# Mutating a minibinder against a DUF4279 domain-containing protein

The target was a DUF4279 domain-containing protein from Verrucomicrobiaceae.

Target sequence: MPIEFLNADLEITSSEDLEPIRSAFAPYGHRFSEMCCVQNGPGSYFARFEIHLDDERDDHDADMKIQAFCDAIAELQGPARQAWDHATRRVIDLGYQSDNHCAPFSDSLSLDALRRMESLRIELALTIYPQEIRNNPS

Starting binder sequence: VERALSREERREQVAALRRRLREIARRAAGLAPPSVVRRALRFMEQKLDRMPHVNEEGFLESFRLHLRRYIRRALEEAAR

Backbone model:
């Protein structure tokens, strides 16, 4: 089974409530699936959203998902934009399925996507999800 | 926003969501190749283990969307 791109998630860590961002994303409907939006403790907030695109080719393309996240974030205004600007950490986490084959895997991101992430102060993360045969950590 | 679950509450949420995911996967087994369903299920279970709290409705909707995409892709591959 080949290595495959699975998803792109946006993670936000902040000392301020992330409700304004949750509310700003709500009109997008199922385009954004809210994985998490919680208070972890006094002055500690965390949110995670998964993006879904209608075009199937785009939905399997990490660059297109980054571009779509950047489009939505660029439209944030008022309290939602302030919540974004005041966040302590902003990450797009690209998920990939690992395999046990020797063939190289390659995925690429456009220069435009990288520039937009930098301009919005978004960090890139990669998560490699192991095969079934690995004992899963708990 | 709501407060994150305690460690014990999170453990209970994870167990309940794993059961819900497997139930959805079982219902999808008649509609899709078993390997496709297992792949999507495994991915979602591994992702679930990484989060301190999960919005159940959003998480389960995400699983249904991933299943739909995997099934569609598998059918397109078979048609070639």

All structures and binding changes described here were predicted by a model, not measured.

## Tryptophan in place of Phe43

The first candidate put tryptophan in place of Phe43, in the binder's second helix, and the predicted effect was positive. Both rings lay against the target's Leu6, Asn7 and Tyr129, so the larger indole probably covered the same patch more fully. Elsewhere, binder Phe59 gained contact with target Met35. This candidate became the running best.

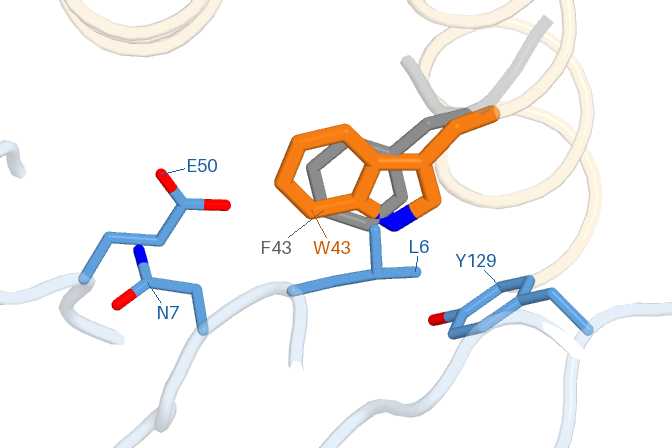
Tryptophan (orange) in place of Phe43 (gray), with target Leu6, Asn7, Glu50 and Tyr129 (blue). Dashes in these pictures mark polar contacts in a single prediction; the description keeps to bonds found in a majority of the models.

## Threonine in place of Ser62

Threonine in place of Ser62, in the third helix, was predicted to destabilize the complex. Serine had hydrogen-bonded to target Glu50 and His52, whereas threonine bonded to Ser33, although both touched Met35. The added methyl group may have turned the hydroxyl away from better partners. Serine stayed.

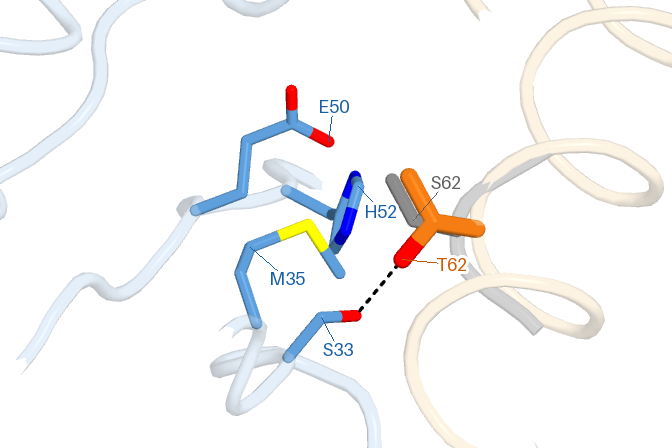
Threonine in place of Ser62, with target Ser33, Met35, Glu50 and His52.

## Asparagine in place of Gly58

With asparagine in place of Gly58, also in the third helix, predicted binding was essentially unchanged. Glycine had only grazed the target, and asparagine added a hydrogen bond to the backbone of target Glu34. However, binder Asn55 lost its own bond to that residue, perhaps cancelling the gain. The mutation was not kept.

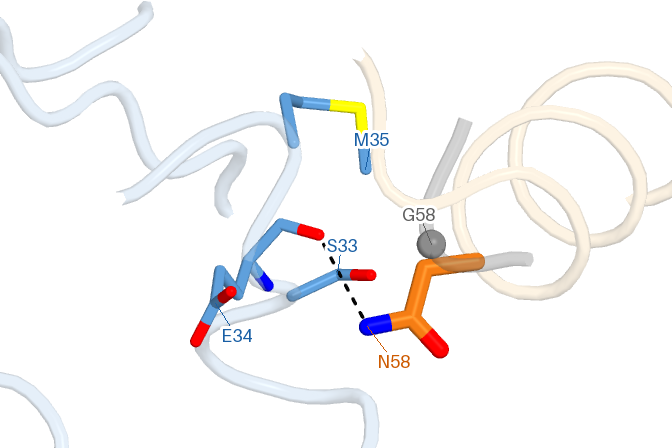
Asparagine in place of Gly58, with target Ser33, Glu34 and Met35.

## Valine in place of Gly58

Valine in place of Gly58 had a neutral predicted effect. It rested against target Ser33 and Met35, but binder Phe59 lost its contact with Met35. The larger side chain seemed to trade one contact for another, and the running best retained glycine.

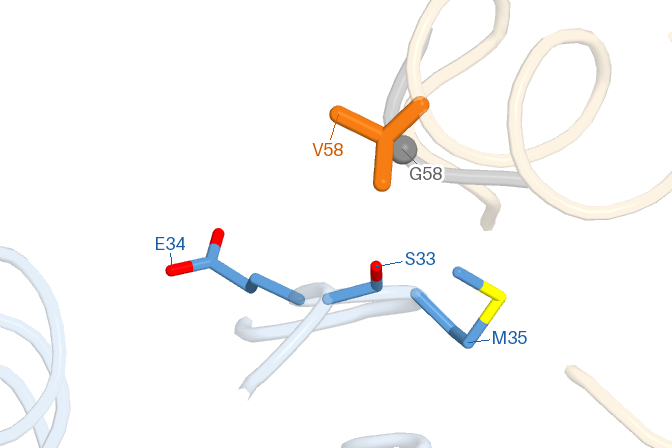
Valine in place of Gly58, with target Ser33, Glu34 and Met35.

## Arginine, threonine and alanine at 47, 65 and 72

This candidate combined arginine in place of Lys47, threonine in place of Leu65 and alanine in place of Arg72, and it was predicted to stabilize the complex. In the second helix, Arg47 kept lysine's salt bridges to target Asp9 and Glu50, reached Tyr129 and no longer sat close to the positive Arg48. Its broad guanidinium group plausibly suited the paired acids.

In the third helix, Thr65 touched target His52 as leucine had, while Ala72 gave up a salt bridge to target Glu56. This comparison alone could not assign the credit, and all three mutations entered the running best.

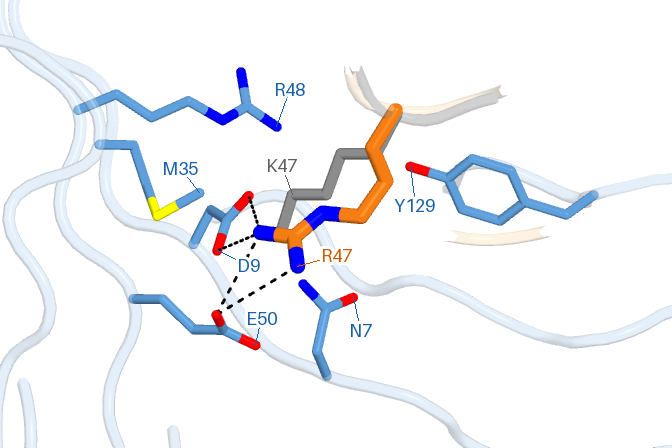
Arginine in place of Lys47, with target Asp9, Arg48, Glu50 and Tyr129.

## Lysine, tryptophan and histidine at 39, 42 and 47

Lysine in place of Arg39, tryptophan in place of Arg42 and histidine in place of Arg47, all in the second helix, had a strongly negative predicted effect. Lys39 paired with target Glu4, and Trp42 found new packing but lost arginine's hydrogen bond to the backbone of target Gln131. His47 offered target Asp9 and Glu50 hydrogen bonds instead of salt bridges, possibly a poor exchange. None was kept.

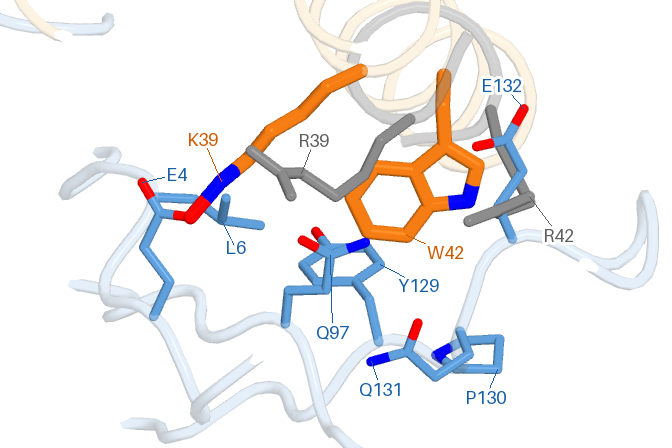
Tryptophan in place of Arg42 and lysine in place of Arg39, with target Glu4, Leu6, Tyr129 and Gln131.

## Alanine in place of Arg39

Alanine in place of Arg39 was predicted to destabilize the complex greatly and was discarded. Both residues touched target Met1, so the local contacts did not explain the result. The cause may have been indirect, since binder Gln46 lost its hydrogen bond to target Pro130 and binder Arg50 stopped packing against target Thr127.

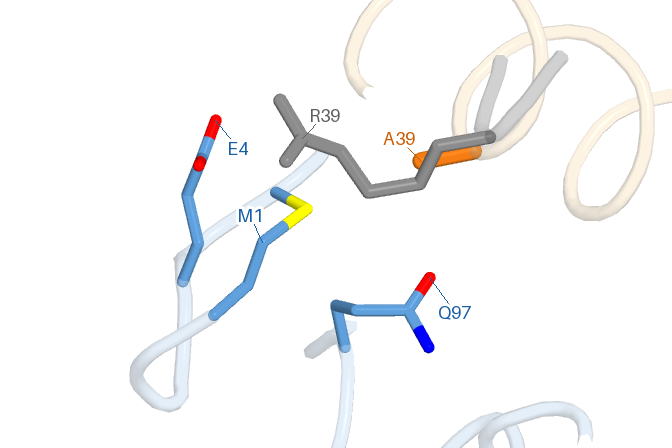
Alanine in place of Arg39, with target Met1, Glu4 and Gln97.

## Arginine in place of Ala72

Putting arginine back in place of Ala72 made no appreciable difference to predicted binding, so alanine remained. The salt bridge to target Glu56 returned but apparently added little. This reversal suggested that the earlier gain had come from the binder's Arg47, Thr65 or both.

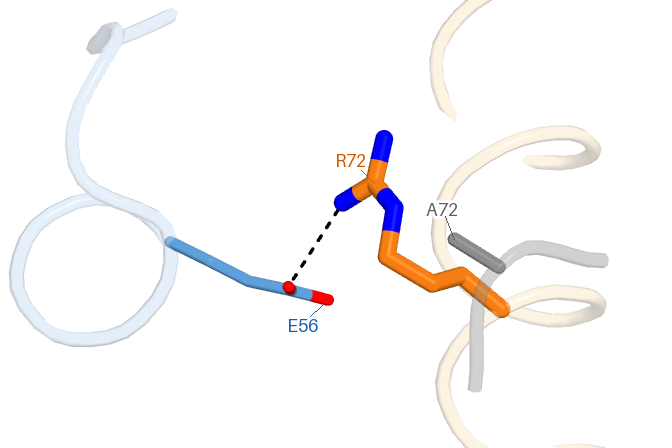
Arginine in place of Ala72, with target Glu56.

## Alanine, methionine and glutamine at 2, 43 and 53

For alanine in place of Glu2, methionine in place of Trp43 and glutamine in place of His53, the predicted effect was negative. In the binder's opening loop, Ala2 kept backbone bonding but lost the salt bridge to target Arg22. Met43 no longer reached target Asn7, and Gln53, in the loop after the second helix, let go of target Cys36 and Asn40. Any of these losses could have mattered, and the candidate was dropped.

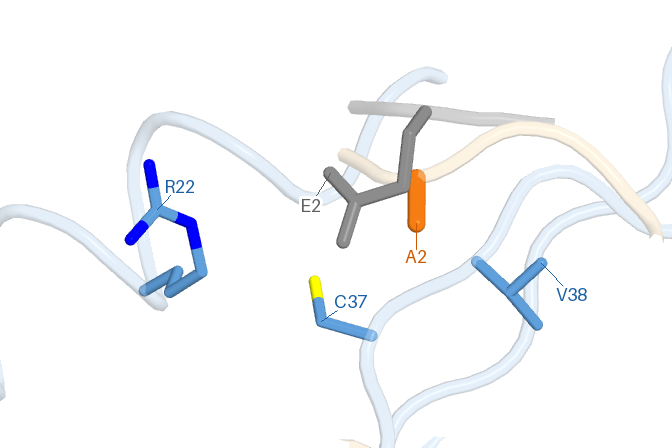
Alanine in place of Glu2, with target Arg22, Cys37 and Val38.

## Histidine in place of Gln46

Histidine in place of Gln46, in the second helix, had a large negative predicted effect. Glutamine had lain against target Tyr129 and Pro130 and hydrogen-bonded to the proline's backbone. Histidine kept only the tyrosine contact, probably because its rigid ring could not position a donor as the flexible amide had. Glutamine stayed.

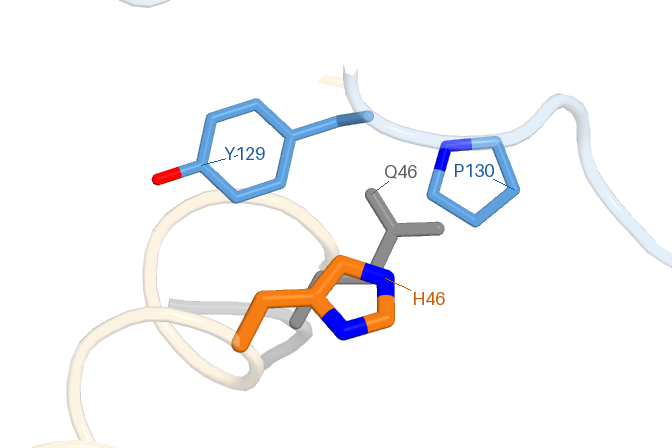
Histidine in place of Gln46, with target Tyr129 and Pro130.

## Glutamines at 43 and 50, histidine at 69

Together, glutamine in place of Trp43, glutamine in place of Arg50 and histidine in place of Arg69 were predicted to destabilize the complex. Gln43 lost packing against target Asn7 and Tyr129. Further along that helix, Gln50 lost the salt bridge to target Asp93 and hydrogen bonds to Thr127 and Tyr129. In the third helix, His69 replaced a salt bridge to target Asp59 with a hydrogen bond. Reduced charge and aromatic surface may both have contributed, and the running best stood.

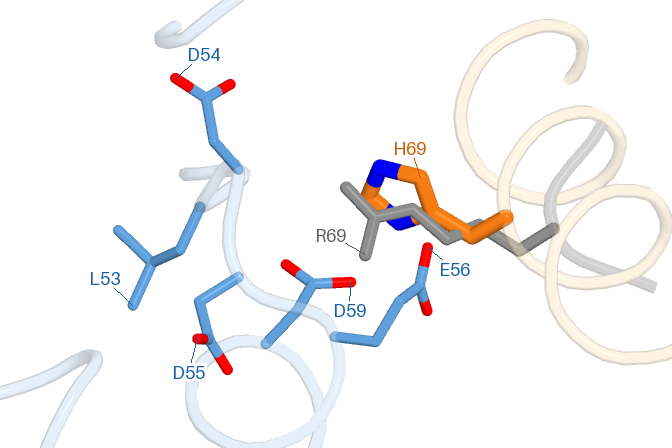
Histidine in place of Arg69, with target Leu53, Asp54, Glu56 and Asp59.

## Phenylalanine, lysine and tyrosine at 2, 50 and 69

The next candidate carried phenylalanine in place of Glu2, lysine in place of Arg50 and tyrosine in place of Arg69, with a negative predicted effect. Phe2 touched target Arg22 without pairing with its charge. Lys50 kept the salt bridge to target Asp93 but not the hydrogen bonds to Thr127 and Tyr129. Tyr69 lost the bonds to target Asp59 and the backbone of Leu53 and Asp54. New aromatic packing seemed unable to replace these polar links, and nothing was carried forward.

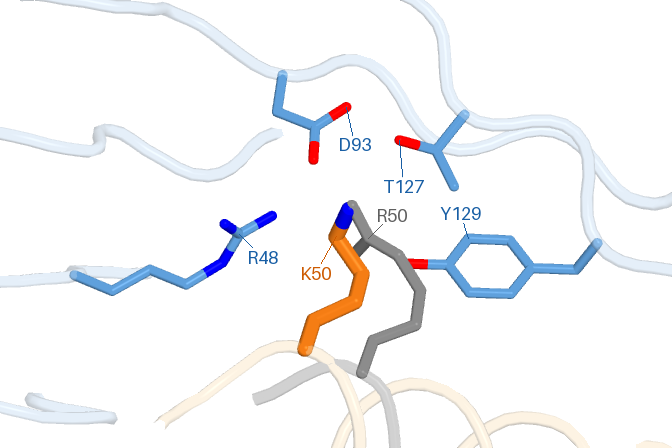
Lysine in place of Arg50, with target Arg48, Asp93, Thr127 and Tyr129.

## Leucine, glutamate and aspartate at 42, 47 and 66

Leucine in place of Arg42, glutamate in place of Arg47 and aspartate in place of His66 were predicted to destabilize the complex severely. Leu42 made no lasting contact. Glu47 paired with target Arg48 but sat near Asp9, while Asp66, in the third helix, faced target Glu50, histidine's former hydrogen-bond partner. Repulsion between acids was a likely contributor, and the set was rejected.

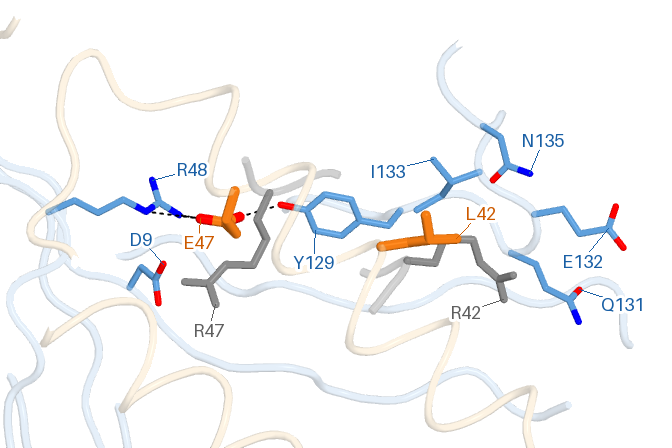
Glutamate in place of Arg47 and leucine in place of Arg42, with target Asp9, Arg48, Tyr129 and Gln131.

## Leucine at 2, serines at 58 and 65

With leucine in place of Glu2, serine in place of Gly58 and serine in place of Thr65, the predicted effect was strongly negative. Leu2 lost the salt bridge to target Arg22, Ser58 hardly reached the target, and Ser65 only brushed target His52, perhaps for want of threonine's methyl group. These changes did not clearly explain so large a drop. The running best was unchanged.

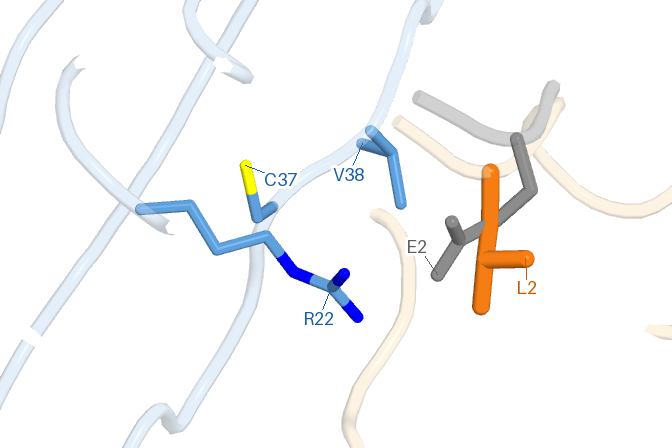
Leucine in place of Glu2, with target Arg22, Cys37 and Val38.

## Aspartate in place of Phe59

Aspartate in place of Phe59, in the third helix, was predicted to destabilize the complex sharply. The phenyl ring had rested on target Met35, which aspartate scarcely reached. A short, charged side chain was presumably a poor partner for the nonpolar methionine, and phenylalanine was retained.

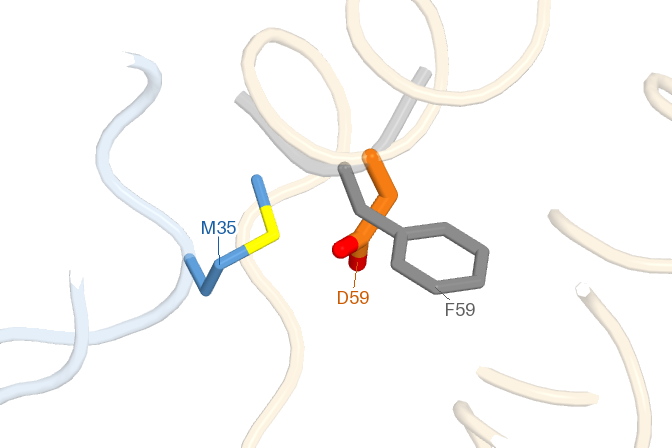
Aspartate in place of Phe59, with target Met35.

## Isoleucine in place of Arg39

Isoleucine in place of Arg39 had a strongly negative predicted effect and was set aside. It kept contact with target Met1 and added Gln97, so local packing again offered no explanation. As with alanine, binder Gln46 lost its bond to target Pro130, hinting that arginine helped position the second helix.

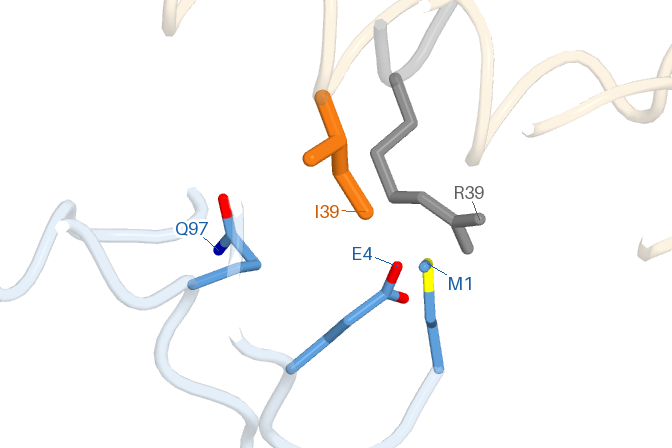
Isoleucine in place of Arg39, with target Met1, Glu4 and Gln97.

## Tryptophan, aspartate and leucine at 47, 61 and 66

Combining tryptophan in place of Arg47, aspartate in place of Glu61 and leucine in place of His66 was predicted to destabilize the complex greatly. Trp47 lay against target Arg48 and Asp93, without the salt bridges to Asp9 and Glu50, and Leu66 could not hydrogen-bond to Glu50. Position 61, in the third helix, remained peripheral. The target's acids had probably lost important partners, and the candidate was dropped.

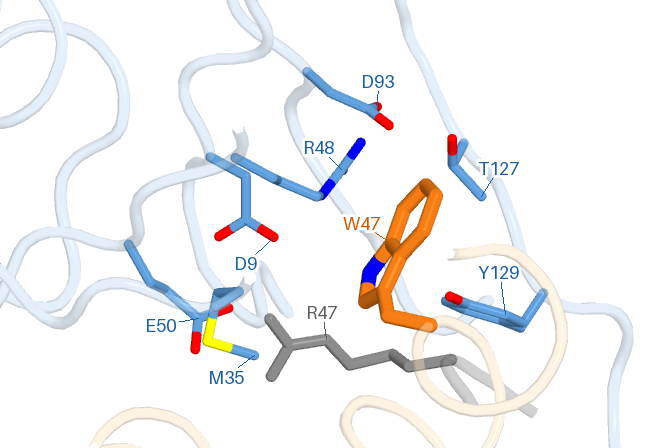
Tryptophan in place of Arg47, with target Asp9, Arg48, Glu50 and Asp93.

## Aspartate, methionine and valine at 2, 39 and 59

Aspartate in place of Glu2, methionine in place of Arg39 and valine in place of Phe59 produced a large negative predicted effect. Asp2 still paired with target Arg22, and Val59 still touched target Met35. Met39 shifted from target Met1 to Leu6 and Gln97, and binder Gln46 again lost its backbone partner. This resembled the other Arg39 replacements, although no single mutation could be blamed. None was adopted.

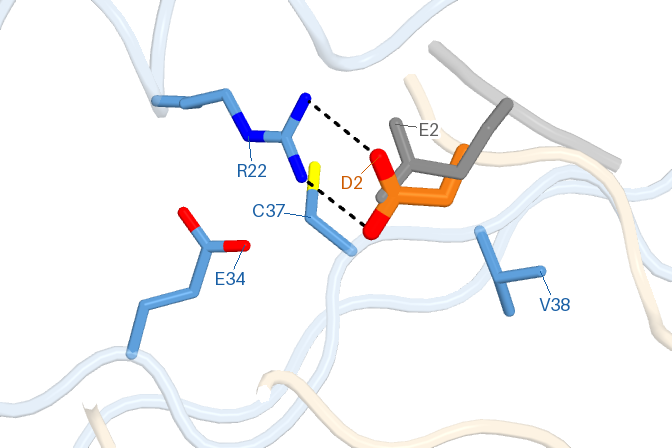
Aspartate in place of Glu2, with target Arg22, Glu34, Cys37 and Val38.

## Tryptophan at 2, tyrosines at 50 and 55

A candidate with tryptophan in place of Glu2, tyrosine in place of Arg50 and tyrosine in place of Asn55 was predicted to destabilize the complex. Trp2 and Tyr50 only skimmed the surface, losing the salt bridges to target Arg22 and Asp93, respectively. Tyr55, in the loop before the third helix, kept a backbone bond to target Met35 and added packing against Glu34, apparently too little to compensate. The mutations were not kept.

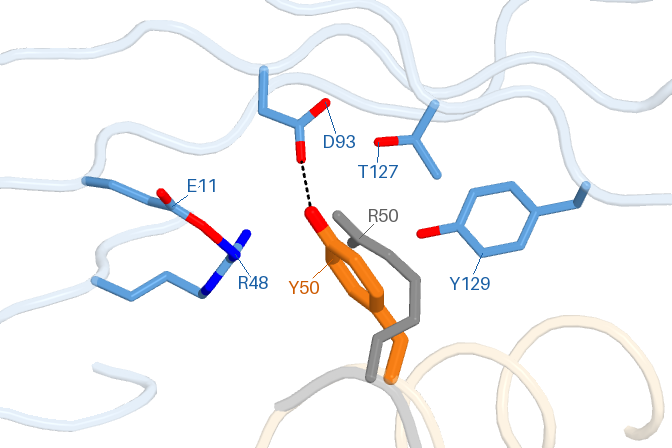
Tyrosine in place of Arg50, with target Arg48, Asp93, Thr127 and Tyr129.

## The resulting design

The best design overall carried tryptophan in place of Phe43, arginine in place of Lys47, threonine in place of Leu65 and alanine in place of Arg72. Relative to the start, the predicted effect was strongly positive, and the interface was modelled with confidence.

Final binder sequence: VERALSREERREQVAALRRRLREIARRAAGLAPPSVVRRALRWMEQRLDRMPHVNEEGFLESFRTHLRRYIARALEEAAR

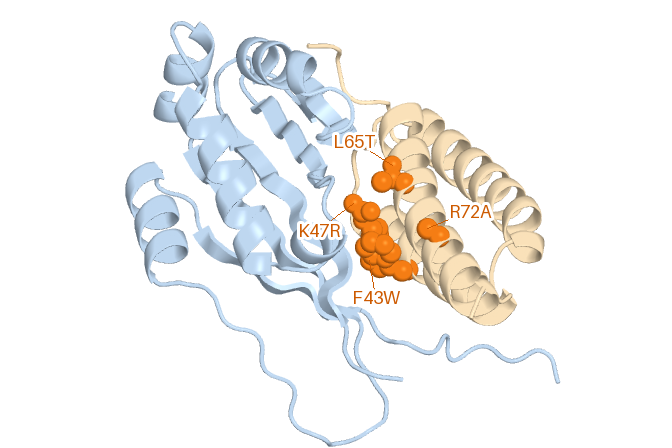
The whole final complex, with the target in pale blue, the binder in pale orange and the side chains that differ from the start as orange spheres.

## What this target wants from a binder

Along the binder's second helix, the predictions favored tryptophan at 43 against target Leu6, Asn7 and Tyr129, and glutamine at 46 to bond with the backbone of target Pro130. They also strongly favored arginine at 39, despite its sparse contacts. In the third helix, they favored phenylalanine at 59 against target Met35 and serine at 62 beside target Glu50. Single mutations supported each of these choices.

Less directly, combined mutations pointed to arginines at binder positions 42, 47, 50 and 69, which met the target's Gln131 backbone, its Asp9 and Glu50 pair, Asp93 and Asp59, respectively. They also suggested keeping an acid at 2 for target Arg22 and histidine at 66 for target Glu50. Added contacts at binder positions 58 and 72 brought no predicted benefit.

The predictions argued against placing acids near the target's Asp9, Glu50 or Met35, and against trading salt bridges for bulky rings. They also disfavored changes that broke the bond between binder Gln46 and target Pro130, a loss shared by many of the candidates with the weakest predicted binding.